The target was a plasmid stabilization system protein from Flavobacteriaceae.

Target sequence: MNVEITEIAEKTFYQIISNYNDSKSAKFSSQTLSVIQMIAQNNHIGSKYKKTCFRKFLISNQVYLFYTIEKQTIYIALFWDNKRNPTELDVILNF

Starting minibinder sequence: QNNMSLEARRKILEKKLPKLQAKQAKLEKKKAELQKQGGSATTRQKQLETYFALVFTFIGIRSAKHQLADIAAQM

All structures and binding effects described here were computed, and none was tested in the laboratory.

With the starting design as the reference, the S63N swap replaced binder Ser63, which hydrogen-bonded from the second helix to target Asp22. The mutant ranked far lower. It could not be placed reliably on the target, so its contacts were unknown, although the site may have had room only for a small polar side chain.

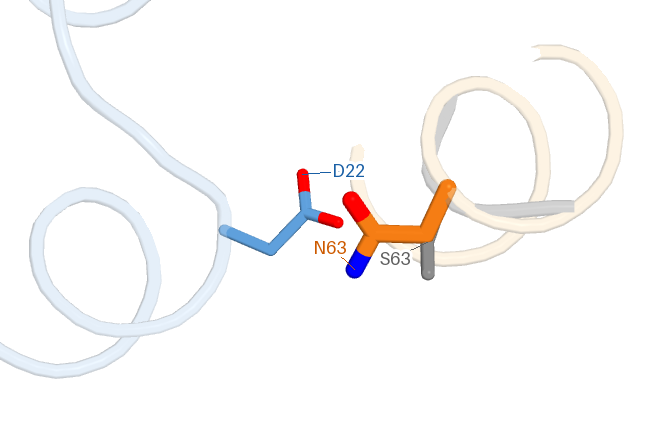
The S63N swap beside target Asp22, with the old side chain in gray, the new one in orange and the target in blue. Throughout, dashed lines are the polar contacts of just the one model drawn; some don't hold up in repeat predictions, and the text doesn't count them.

F56Y added a hydroxyl to binder Phe56, a second-helix residue resting on target Ala26 and Ser29. This mutant outperformed the starting design in silico and became the reference. Tyr56 left Ala26, kept Ser29 and hydrogen-bonded to target Ser30, suggesting that a ring with a polar tip suited this serine-lined surface.

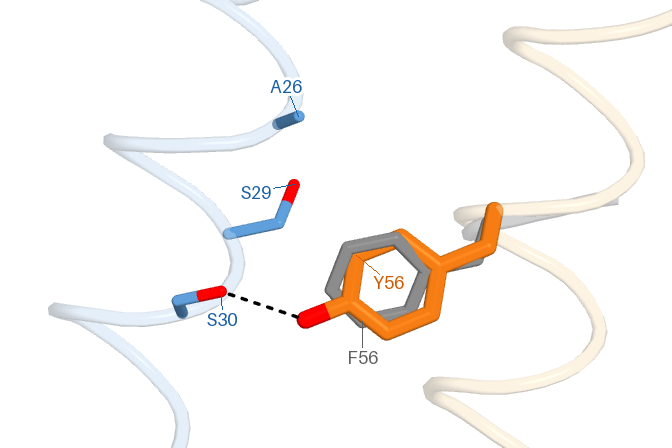
The F56Y swap with target Ala26, Ser29 and Ser30.

On the same helix, L54Y enlarged binder Leu54, which only grazed target Tyr14. The ranking fell sharply. Tyr54 did pack against Tyr14, so the contacts did not explain the loss.

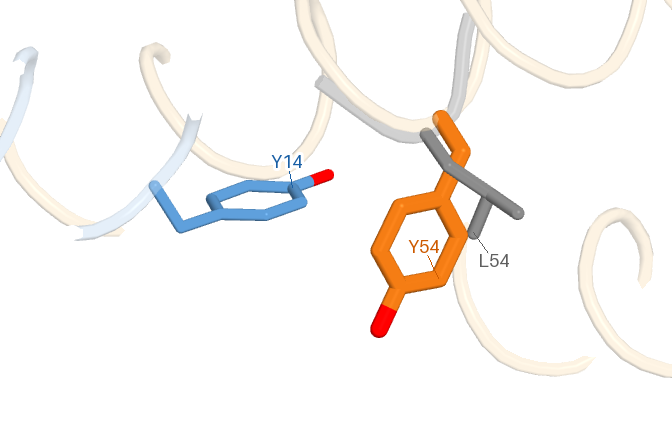
The L54Y swap beside target Tyr14.

Binder Ile59, which lay against target Asp22 and Ser25, was changed in I59M. The mutant underperformed the reference by a wide margin in silico. Met59 contacted target Ser25 and Ala26 but not Asp22, and binder Tyr56 lost its hydrogen bond to target Ser30. The longer, flexible chain probably could not reproduce the fit of isoleucine.

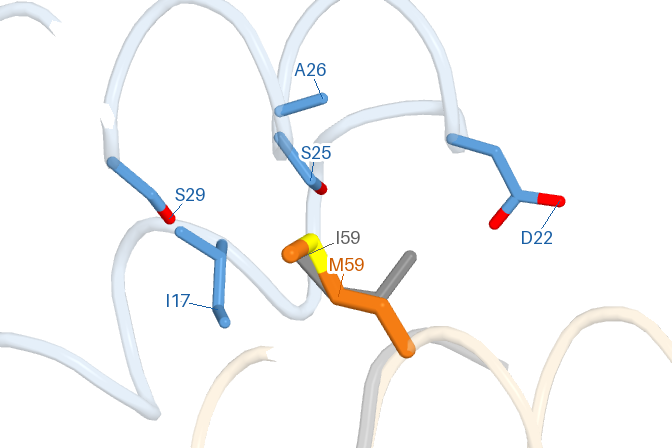
The I59M swap with target Asp22, Ser25 and Ala26.

L48F put a ring in place of binder Leu48, which met target Leu33 and Ile36 from early in the second helix. It ranked lower. Phe48 kept both partners and reached Val3 and Ile5 on a target strand, while binder Phe52 lost contact with target Ser29. The extra bulk may have disturbed neighboring packing.

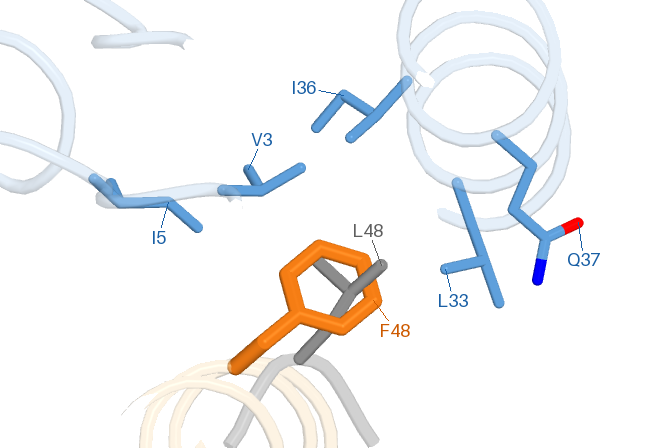
The L48F swap with target Val3, Ile5, Leu33 and Ile36.

R62H altered binder Arg62, a second-helix residue that formed a salt bridge with target Asp22 and hydrogen-bonded to target Ser25 and the backbone of Ile17 and Tyr20. The mutant ranked far below the reference, and no dependable binding arrangement emerged. Histidine, shorter and mostly uncharged, presumably could not span this polar network.

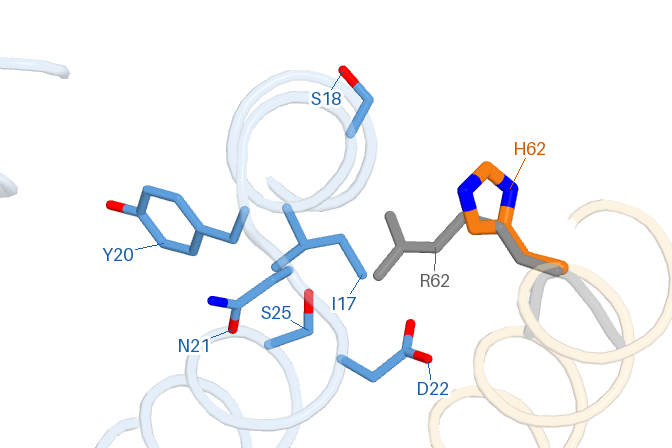
The R62H swap with target Ile17, Tyr20, Asp22 and Ser25.

L54F returned to binder Leu54 and its marginal contact with target Tyr14. In silico, the mutant underperformed heavily. Phe54 packed against Tyr14 as tyrosine had, which pointed to the ring rather than the hydroxyl as the liability, though the contacts did not reveal why.

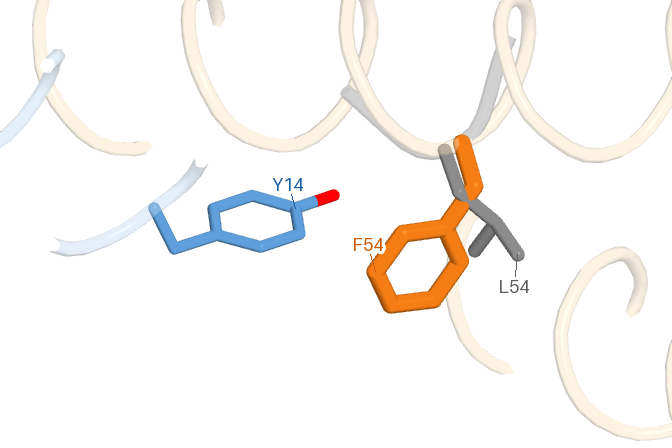
The L54F swap beside target Tyr14.

In R62F, an aromatic residue replaced the binder arginine that linked target Ile17, Tyr20, Asp22 and Ser25. A much lower ranking followed. The binder was modeled in a different pose, with Phe62 against target Ala40, suggesting that the arginine's polar bonds had helped fix its position.

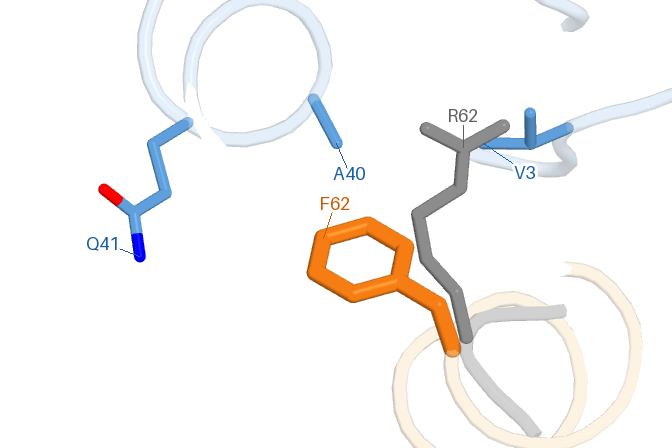
The R62F swap with target Val3, Ala40 and Gln41.

Y56V shortened binder Tyr56, which touched target Ser29 and hydrogen-bonded to Ser30. This mutant ranked far lower, and its position on the target was uncertain. Valine probably lacked the reach of an aromatic ring, and it is also less favorable in helices.

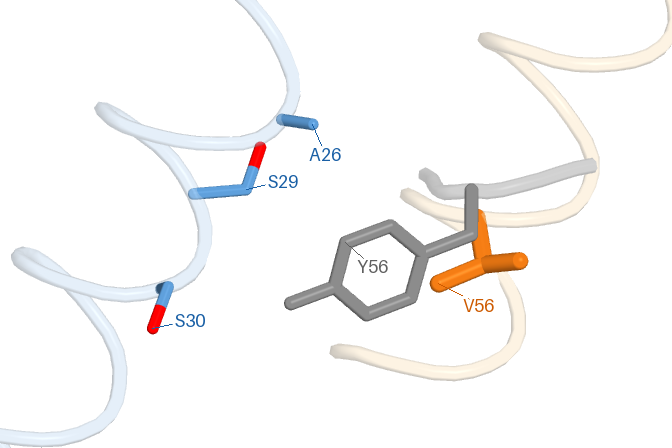
The Y56V swap with target Ala26, Ser29 and Ser30.

R62S placed a small hydroxyl side chain where binder Arg62 engaged target Asp22, Ser25 and the nearby backbone. It strongly underperformed the reference in silico and gave no trustworthy complex. Together with the histidine and phenylalanine mutants, this implied a need for arginine's combination of length, charge and hydrogen-bond donors.

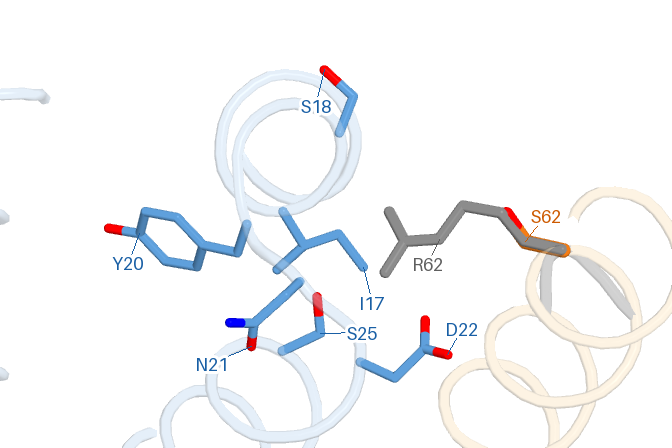
The R62S swap with target Ile17, Tyr20, Asp22 and Ser25.

The G39N swap fell in a binder loop, where Gly39 lightly brushed target Asn2. The ranking was essentially unchanged, and the swap was not kept. Asn39 made no stable target contact, although binder Arg44 gained packing with target Glu4, as did binder Val55 with target Tyr14. The loop position appeared peripheral to the interface.

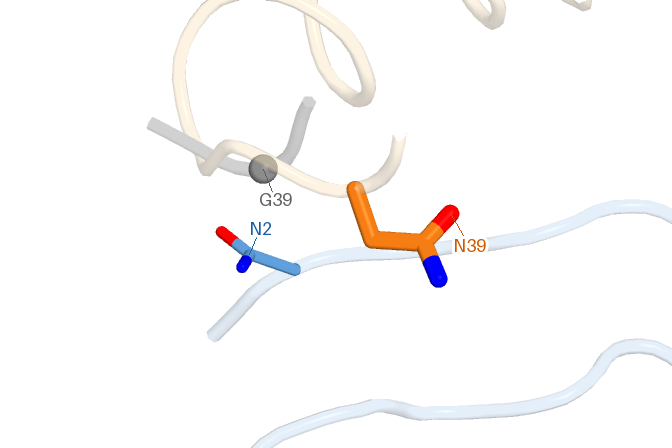
The G39N swap beside target Asn2.

I59T introduced a smaller, polar residue for binder Ile59, which sat against target Asp22 and Ser25. The mutant dropped far below the reference and had no well-defined pose. Threonine shares isoleucine's branching and methionine its nonpolar character, so the position seemed to need shape and nonpolar bulk together.

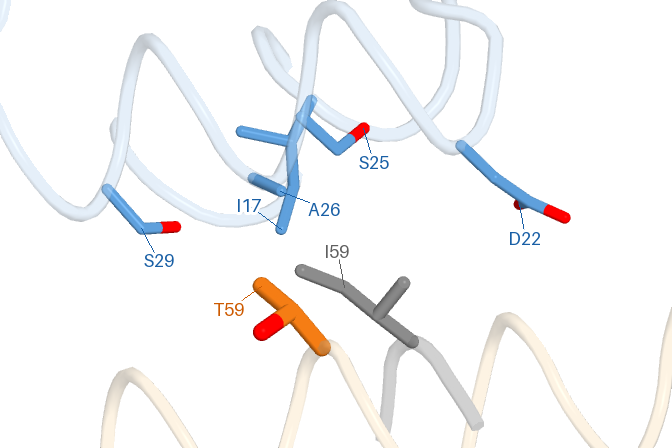
The I59T swap with target Ile17, Asp22 and Ser25.

S63V removed the hydroxyl through which binder Ser63 bonded to target Asp22. It ranked much lower, and the modeled complex was unreliable. Valine's side chain cannot hydrogen-bond and, like asparagine's, is larger than serine's, consistent with a tight, polar site.

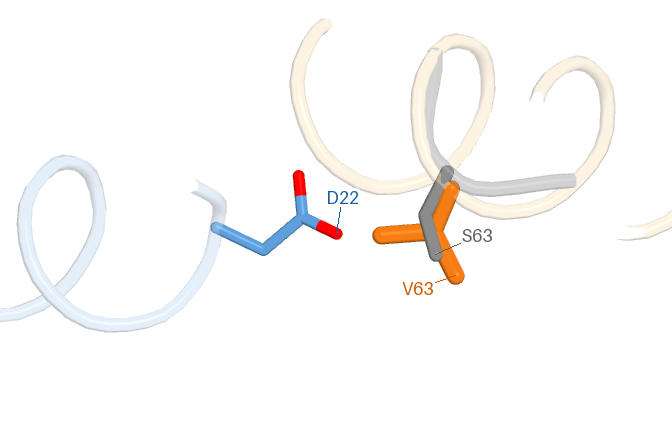
The S63V swap beside target Asp22.

L48I moved the branch point of binder Leu48, the neighbor of target Leu33 and Ile36. The mutant underperformed in silico. Ile48 exchanged those helix contacts for target Val3 and Ile5 on the strand. Since phenylalanine had also ranked lower while keeping the helix contacts, leucine's particular shape probably mattered.

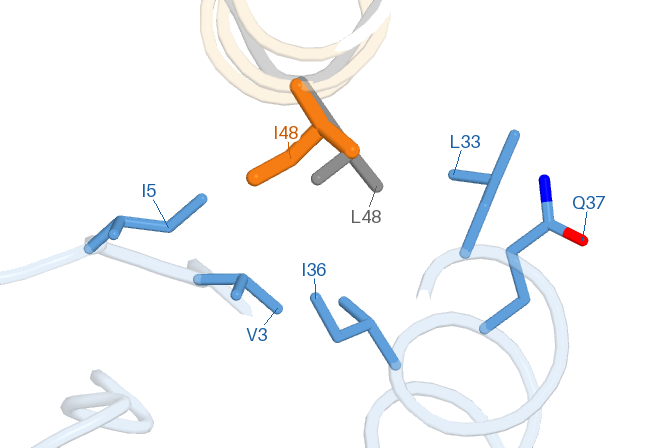
The L48I swap with target Val3, Ile5, Leu33 and Ile36.

Y51F took the hydroxyl off binder Tyr51, which packed from the second helix against target Ile5 and Glu10. The mutant ranked far higher and became the reference, now carrying both F56Y and Y51F. Phe51 retained those partners and added target Phe13 and Tyr14, perhaps because a fully nonpolar ring settled more easily among the aromatic side chains. Elsewhere, binder Leu48 gained target Val3, binder Val55 gained target Tyr14, and binder Arg44 left target Asn2 while recovering the starting design's hydrogen bond to target Thr73. Binder Phe52 lost target Ser29, and binder Tyr56 no longer bonded to target Ser30.

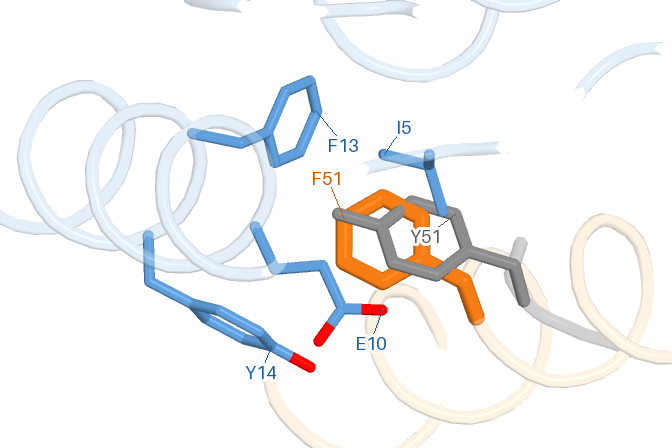
The Y51F swap with target Ile5, Glu10, Phe13 and Tyr14.

Y56F restored the original residue at binder position 56, where tyrosine now contacted only target Ser29. The mutant ranked about level with the reference, and Tyr56 was retained. Phe56 touched target Ser29 and Leu33, binder Phe52 reached target Phe13, and binder His66 replaced Ser63 in hydrogen-bonding to target Asp22. With the Ser30 bond already absent, the tyrosine hydroxyl probably had little left to contribute.

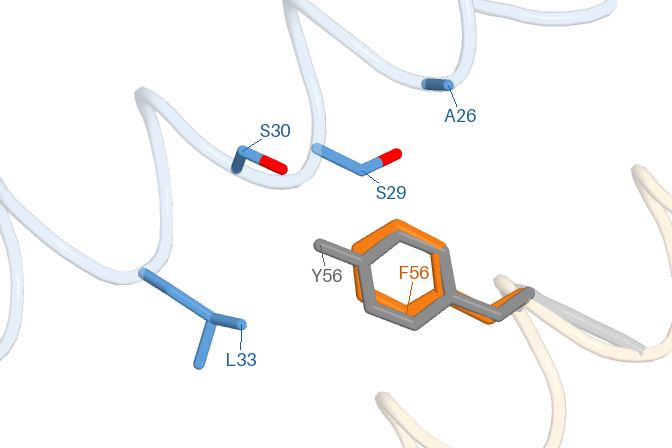
The Y56F swap with target Ala26, Ser29, Ser30 and Leu33.

Midway along the second helix, V55H replaced binder Val55, which nestled against target Phe13 and Tyr14. The mutant underperformed severely in silico and could not be positioned with confidence. A larger, polar ring was likely hard to accommodate against this aromatic patch.

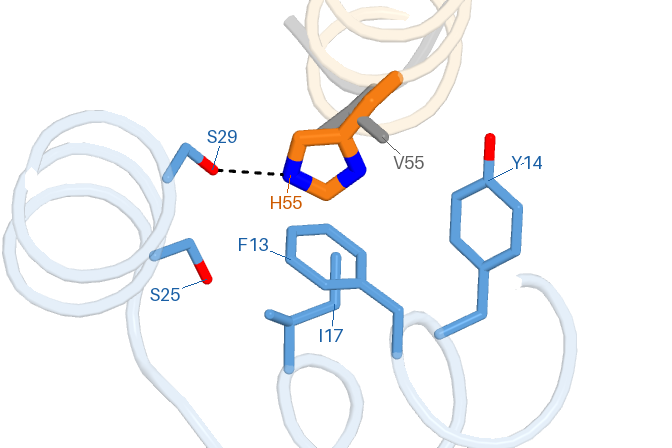
The V55H swap with target Phe13, Tyr14 and Ile17.

F52L exchanged the ring of binder Phe52, which covered Thr32, Leu33 and Ile36 on a target helix, for an aliphatic chain. The ranking was far lower. Leu52 made only glancing contact with Leu33, and binder Arg44 lost its hydrogen bond to target Thr73. Leucine was apparently too small to cover this largely nonpolar surface.

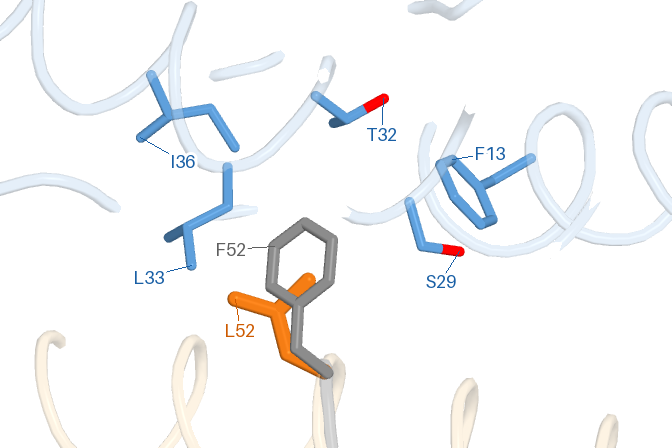
The F52L swap with target Thr32, Leu33 and Ile36.

F51D substituted an acidic residue for binder Phe51, which lay among target Ile5, Glu10, Phe13 and Tyr14. This mutant ranked far beneath the reference, with no credible bound structure. Aspartate presumably gave up the ring's packing while bringing a negative charge close to Glu10.

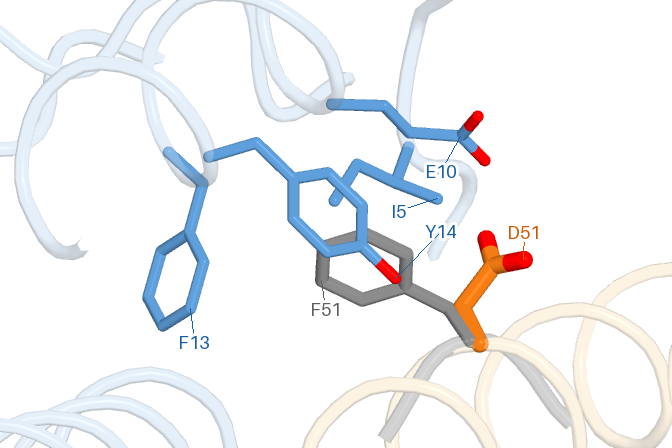
The F51D swap with target Ile5, Glu10, Phe13 and Tyr14.

The best design overall carried Y51F and F56Y. It ranked far higher than the starting design, and its interface was predicted with confidence.

Final minibinder sequence: QNNMSLEARRKILEKKLPKLQAKQAKLEKKKAELQKQGGSATTRQKQLETFFALVYTFIGIRSAKHQLADIAAQM

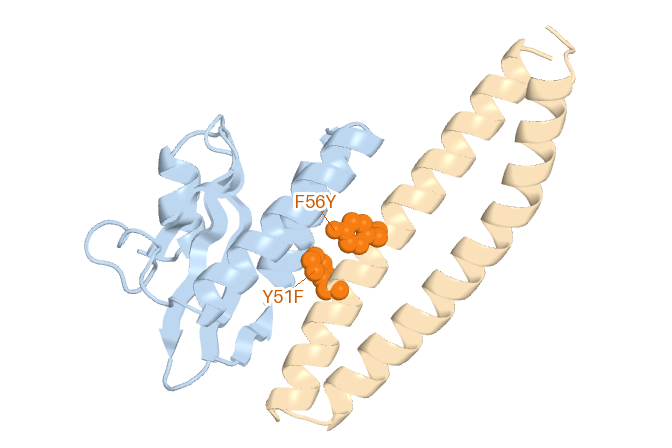
The final complex, with the target in pale blue, the binder in pale orange and the side chains changed by Y51F and F56Y as orange spheres.

For this target, the predictions favored a binder helix with a closely fitted nonpolar face. Binder Phe51 and the compact Val55 lay on target Phe13 and Tyr14, binder Phe52 covered target Thr32, Leu33 and Ile36, and leucine was preferred at binder position 48. Position 56 called for an aromatic ring, with tyrosine and phenylalanine about equal once Phe51 was present. Around target Asp22 and Ser25, the models preferred binder Ile59 for packing, Arg62 for its salt bridge and hydrogen bonds, and the small, polar Ser63. Binder Lys31 paired with target Glu10, binder Arg44 with target Glu4 and Thr73, and binder Phe58 with target Tyr14 and Ile17, but these positions were never varied.

On the binder, the predictions disfavored a hydroxyl or negative charge at position 51, histidine at 55, smaller aliphatic residues at 52 and 56, aromatic rings at 48 and 54, and every replacement tried at 59, 62 and 63. Added contact alone did not ensure stronger predicted binding, which appeared to depend more on matching each side chain's size and polarity to its site.